Student: The target is the phage gp6-like head-tail connector protein from Bacillota: MLTIEEVKQYLHLDSDAEDDYLRILILLAGEMCENYTRLAMPDELPESYKQAMLVCIGYFFEQRDGTKNGVPSIFYTLLRPYRKAAF

The starting nanobody, numbered sequentially, is: EVQLQASGGGLVQAGGSLRLSCAASGSNFVVTSMAWYRQSPGKERELVAKSHGATITYADSVKGRFTISNDAAKNTVDLQMNSLKPEDTAVYYCNAVVVLLGTPPLSTADVWGQGTQVTVSS

A model of the two together, with the target as the first chain:
Amino acid sequence: MLTIEEVKQYLHLDSDAEDDYLRILILLAGEMCENYTRLAMPDELPESYKQAMLVCIGYFFEQRDGTKNGVPSIFYTLLRPYRKAAF
Amino acid sequence: EVQLQASGGGLVQAGGSLRLSCAASGSNFVVTSMAWYRQSPGKERELVAKSHGATITYADSVKGRFTISNDAAKNTVDLQMNSLKPEDTAVYYCNAVVVLLGTPPLSTADVWGQGTQVTVSS
């Protein structure tokens, strides 16, 4: 499970002011991962999966200022090993 | 603004197959689910298939014949329709639920495509 403390360390945040927003972003990142992999999120996250979630959350966090286009492509690269094929 | 473009409809004989495709485009959005609905003349729009995370839902009338597949990297959803019946004749609409980025708080929206005609002749 990705913790809010891990997210705050990644984003270099020192306070609890954004905690509610970050919890929403963690949930949204989880949905993005499940949509891409087509599988439920594992209970114990591999480190590469965790990094994909962090990249995604960083993108959402910056997008509240409207400055970036699209989730960084590294998100997909990190998750590809966990993806179920679709036909 | 987010737009959905559907394609792949047409005329086919009963027992045949068609594949519908739908793509979401725009800026500052994330797709959380994609679905296909259909509407026959004189009837209400009904869910055909939905993809949301790891969960896939089908209407009972299409189970075993239709397959939904998403490609989240491309923001696309396809509907493979096999063993088509005249009763499947309808306008098919793709739908996406999206989270709009750019200004907090995050907001959600339902987005709909224009619809594509599928006609199954006997």

Tutor: All structures and outcomes here are computed predictions, plausible but unconfirmed by measurement.

Student: The binder's G102, in CDR3, grazes the target's Q63, R64 and G66. True or false: G to A at position 102 strengthens binding.

Tutor: False; predicted binding gets far weaker. The variant has no reliable pose, so contacts cannot explain why. The starting sequence stays.

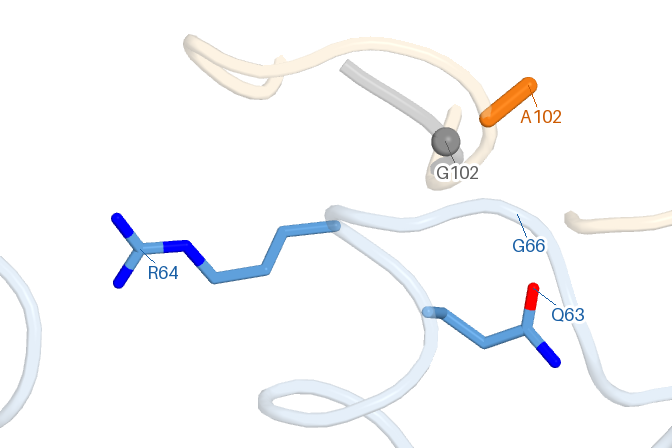
G to A at position 102, overlaid on the earlier pose near target Q63, R64 and G66, with the old side chain gray, the new one orange and target residues blue. These views use one predicted model apiece and draw its polar contacts as dashes; only those that persist from model to model count as bonds in the text.

Student: In CDR1, T32 makes a backbone hydrogen bond to the target's N35. Should T to N at position 32 be considered a gain-of-binding variant?

Tutor: No, it is predicted to lose much of its binding, and again the placement is uncertain. Asparagine reaches farther than threonine and may fit poorly here. T32 stays.

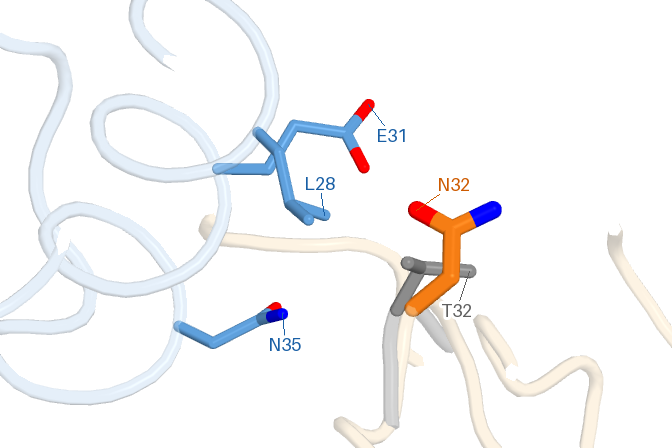
T to N at position 32, overlaid on the earlier pose near target L28, E31 and N35.

Student: Two CDR1 changes come together: S to W at position 27, which brushes the target's N69, and T to S at position 32, with its backbone bond to N35. True or false: they would cost the binder some binding.

Tutor: False; it gains predicted binding, and this becomes the best design so far. W27 lays its broad ring against the target's N69, while S32 keeps the backbone bond and adds a hydrogen bond to the target's E31. Either change, or both, could be responsible.

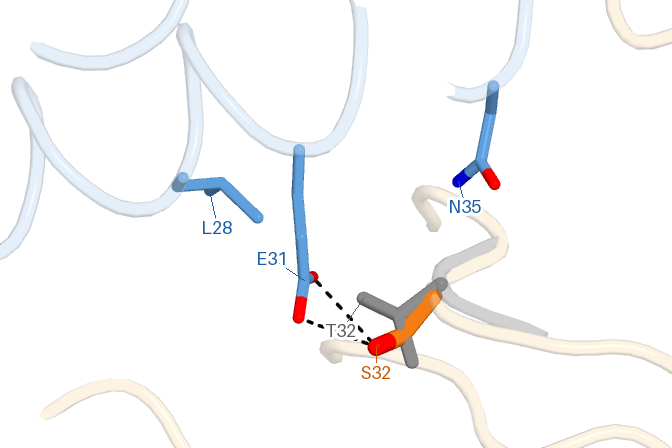
T to S at position 32, with target L28, E31 and N35.

Student: T103 in CDR3 has no lasting contact with the target. Is the variant with T to G at position 103 predicted to bind more strongly?

Tutor: No, it appears comparable. Glycine only skims the target's Y21 and R64, and the threonine side chain probably contributes little. The change is not kept.

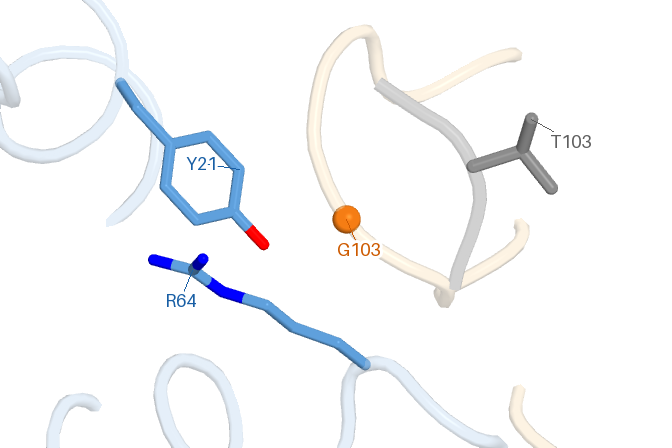
T to G at position 103, with the old binder overlaid on the new pose near target Y21 and R64.

Student: Next door, P104 rests against the target's R64. Does the variant with P to R at position 104 lose affinity?

Tutor: No, it gains predicted affinity and is carried forward. R104 forms a salt bridge with the target's E18, packs against Y21 and hydrogen bonds to the backbone of F61. Arginine's long stem and charged tip suit this mix of aromatic and polar partners, apparently outweighing any repulsion from the target's nearby R64.

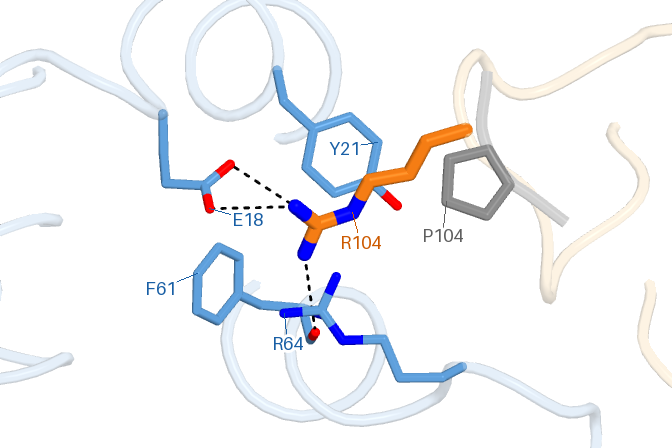
P to R at position 104, with target E18, Y21, F61 and R64.

Student: G53 in CDR2 bonds through its backbone to the target's N35. Would G to V at position 53 hurt how this binder sticks?

Tutor: Yes, it's predicted to hurt badly, so glycine stays. Valine keeps the bond and presses against the target's E31 and E34, while the binder's H52 loses its packing against E31. A greasy side chain may crowd those acidic groups and shield them from water, or strain a loop that needs glycine's flexibility.

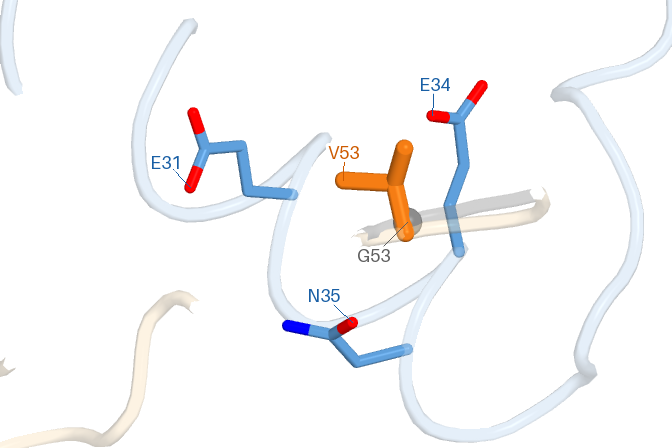
G to V at position 53, with target E31, E34 and N35.

Student: T108 in CDR3 makes no consistent target contact. True or false: T to R at position 108 strengthens binding.

Tutor: True, modelled binding improves, giving a new best design so far. R108 reaches the target's E31 and forms a salt bridge, the likely source of the gain. Elsewhere, the binder's L101 now packs against the target's Q63, and H52 gives up its packing against E31, a loss that is evidently tolerable.

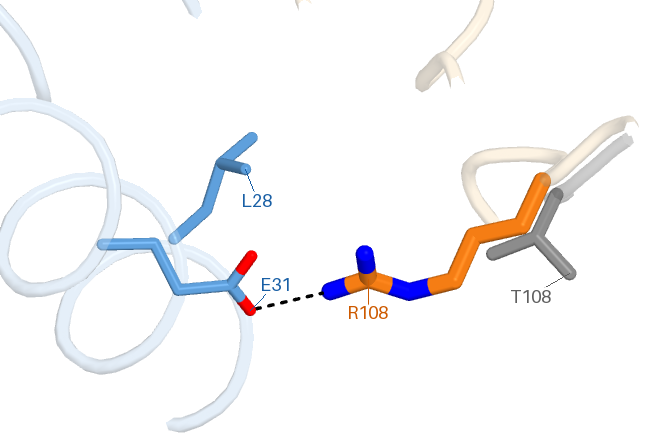
T to R at position 108, with target L28 and E31.

Student: With both arginines in place, the binder's T103 just brushes the target's Y21. Should T to G at position 103 now be considered a gain-of-binding variant?

Tutor: No, the predicted effect is neutral again. Glycine makes the same faint contact, suggesting this side chain matters little in either setting. Threonine remains.

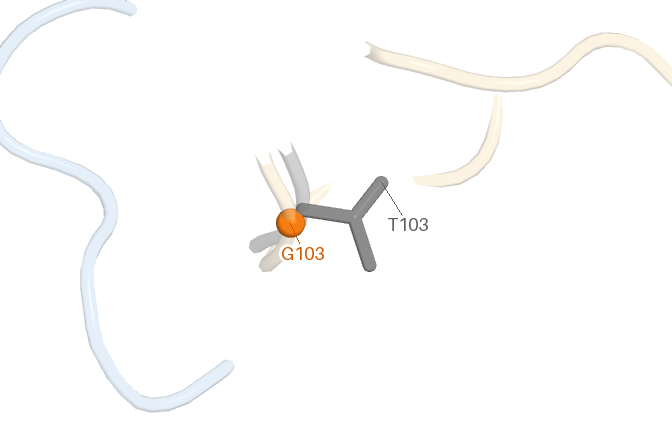
T to G at position 103, with no target residue near enough to be drawn.

Student: L106 in CDR3 lightly touches the target's Y21, I24, L25 and L28. True or false: L to F at position 106 would cost some binding.

Tutor: False; predicted binding is retained, without a gain. The ring settles against the target's L25, L28 and F60, but the binder's V30 stops packing against L28. One hydrophobic contact may simply be traded for another, and leucine stays.

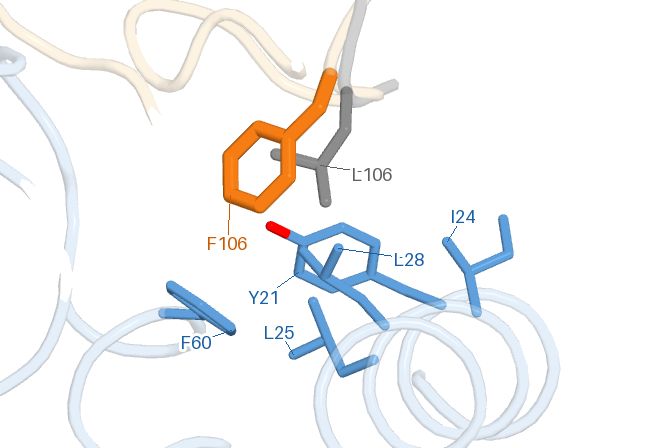
L to F at position 106, with target Y21, I24, L25, L28 and F60.

Student: V30 in CDR1 sits against the target's L28, M32, F60 and G70, and the binder's S32 bonds to E31 and N35. Is the variant with V to I at position 30 and S to N at position 32 predicted to bind more strongly?

Tutor: No, it appears to bind far more weakly and is dropped. N32 keeps both hydrogen bonds, but I30 packs only against the target's M32 and F60. The binder's L101 loses the target's Q63, while W27 picks up T67. The larger residues may disturb a snug fit. Asparagine at 32 also fared badly alone, so isoleucine cannot be singled out.

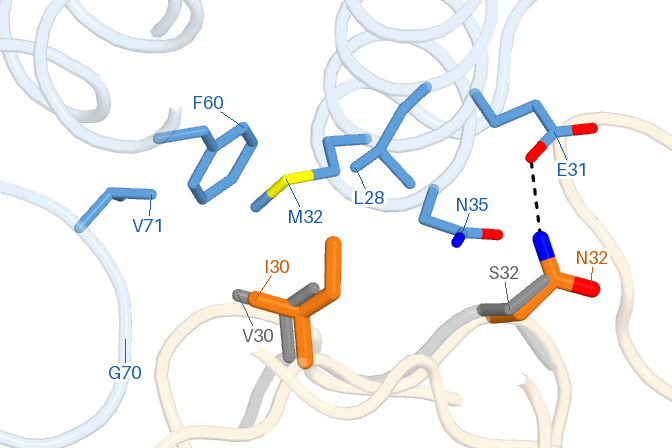
V to I at position 30 and S to N at position 32, with target L28, E31, M32, N35, F60, G70 and V71.

Student: The binder's N28, in CDR1, packs against the target's G66 and makes a backbone hydrogen bond to N69. Does N to G at position 28 lose affinity?

Tutor: No, computed affinity is preserved. The packing disappears but the backbone bond survives, suggesting that the main chain does the useful work here. With nothing gained, asparagine stays.

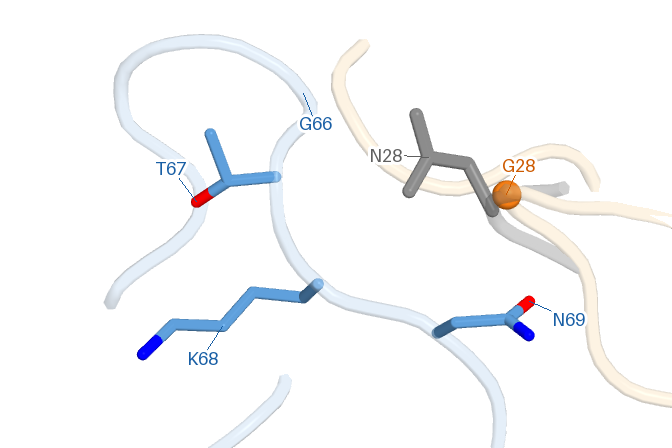
N to G at position 28, with target G66, T67, K68 and N69.

Student: Back to the binder's G53 and its backbone bond to the target's N35. Would G to Y at position 53 hurt binding?

Tutor: Yes, it's predicted to hurt a great deal, and no trustworthy pose emerges. Together with the valine result, this suggests little room for bulk beside the target's helix. Glycine is retained.

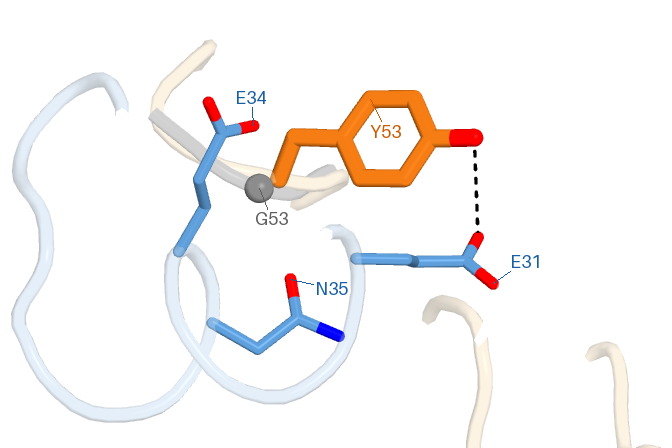
G to Y at position 53, with target E31, E34 and N35.

Student: Consider V to A at position 30, which contacts the target's L28, M32, F60 and G70, with H to F at position 52, in CDR2, which grazes E31 and N35. True or false: the pair strengthens binding.

Tutor: False; modelled binding gets far weaker, with no dependable pose, and neither change is kept. Alanine could leave the hydrophobic patch underfilled, and phenylalanine puts a nonpolar ring beside polar groups, but their effects cannot be separated.

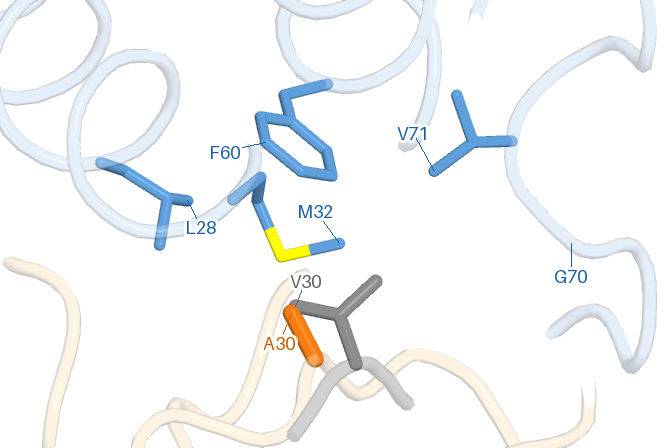
V to A at position 30, with target L28, M32, F60, G70 and V71.

Student: V99 in CDR3 leans on the target's L28. Should V to Y at position 99 be considered a gain-of-binding variant?

Tutor: No, it loses predicted binding, so valine stays. Tyrosine still contacts L28, and the binder's H52 and A54 gain packing against the target's E31 and E34, respectively. However, the salt bridge from R108 to E31 disappears. The bulky ring may displace that arginine, at a cost the extra packing does not repay.

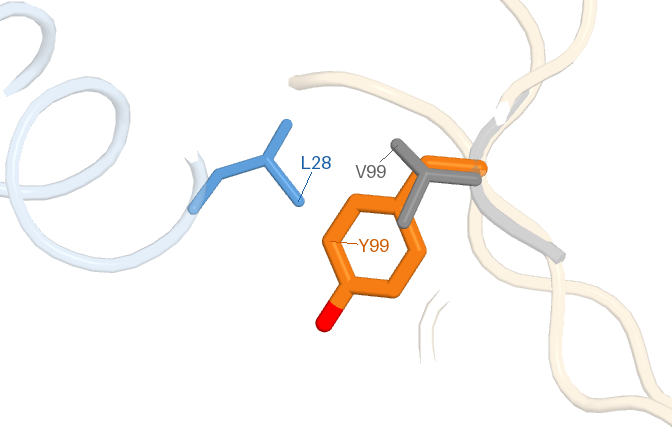
V to Y at position 99, with target L28.

Student: The binder's R104 pairs with the target's E18, packs against Y21 and F61, bonds to the F61 backbone and lies near R64. True or false: R to F at position 104 would cost some binding.

Tutor: True, the prediction is weaker binding, so arginine stays. Phenylalanine keeps only the Y21 packing, and the binder's V30 and L101 lose the target's G70 and Q63, respectively. Removing the like charge near R64 apparently cannot make up for the lost salt bridge, hydrogen bond and packing.

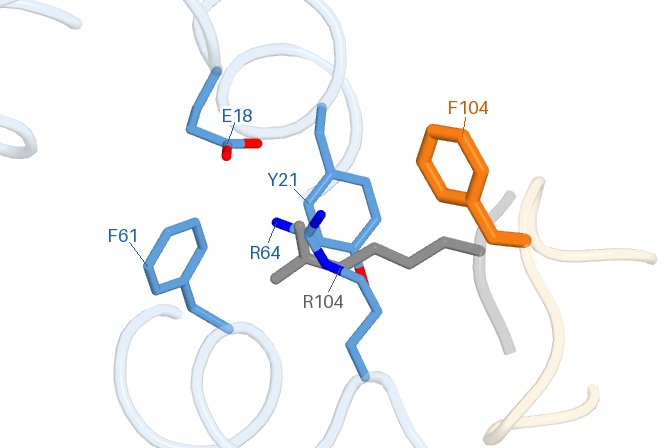
R to F at position 104, with target E18, Y21, F61 and R64.

Student: The binder's G102 now skims the target's loop from Q63 to G66. Is the variant with G to N at position 102 predicted to bind more strongly?

Tutor: No, it appears comparable and is not adopted. Asparagine makes no lasting target contact, while the binder's L106 gains packing against the target's Y21. So glycine does not seem essential here, although alanine fared badly in the starting design. The contacts do not explain that difference.

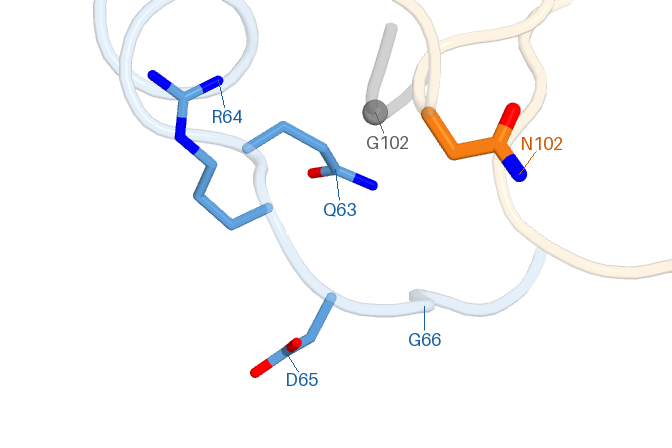
G to N at position 102, with target Q63, R64, D65 and G66.

Student: Which design is best overall?

Tutor: The one combining S to W at position 27, T to S at position 32, P to R at position 104 and T to R at position 108. It is predicted to bind far better than the start, with a confidently modelled interface: EVQLQASGGGLVQAGGSLRLSCAASGWNFVVSSMAWYRQSPGKERELVAKSHGATITYADSVKGRFTISNDAAKNTVDLQMNSLKPEDTAVYYCNAVVVLLGTRPLSRADVWGQGTQVTVSS

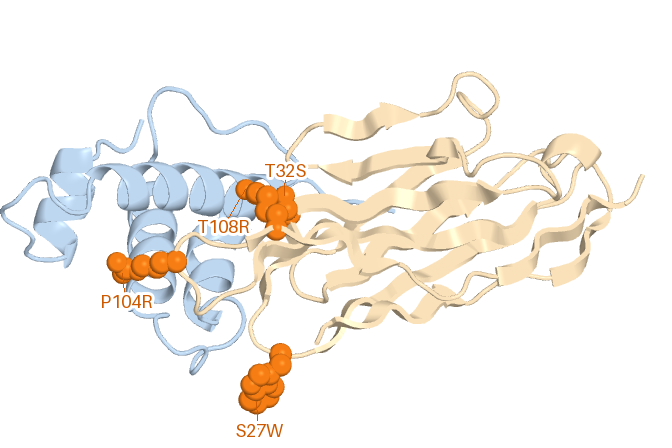
The whole final complex, with the target pale blue, the binder pale orange and side chains that differ from the start as orange spheres.

Student: What does this target want from a binder?

Tutor: The predictions favor long, positive side chains at binder positions 104 and 108, reaching the target's E18 and E31. They favor modest hydrophobic residues around the target's L28, M32 and F60, supplied by V30, V99 and L101. Serine at 32 and tryptophan at 27 are favored as a pair.

The target's N35 anchors backbone bonds from binder positions 31, 32 and 53, and its N69 does the same for 28 and 29. The binder's framework contributes too, though no variant changes it: N70 bonds to the target's N35 and R38, D71 pairs with R83, and A72 and A73 pack against Y36.

The predictions argue against bulk at binder positions 53 and 99, asparagine at 32 and phenylalanine at 104, and they suggest caution with replacing V30 or putting alanine at 102. Positions 28, 103 and 106 tolerate the changes tried. Above all, they favor adding well-placed charge pairs while preserving the existing fit, since extra packing alone often brings no gain.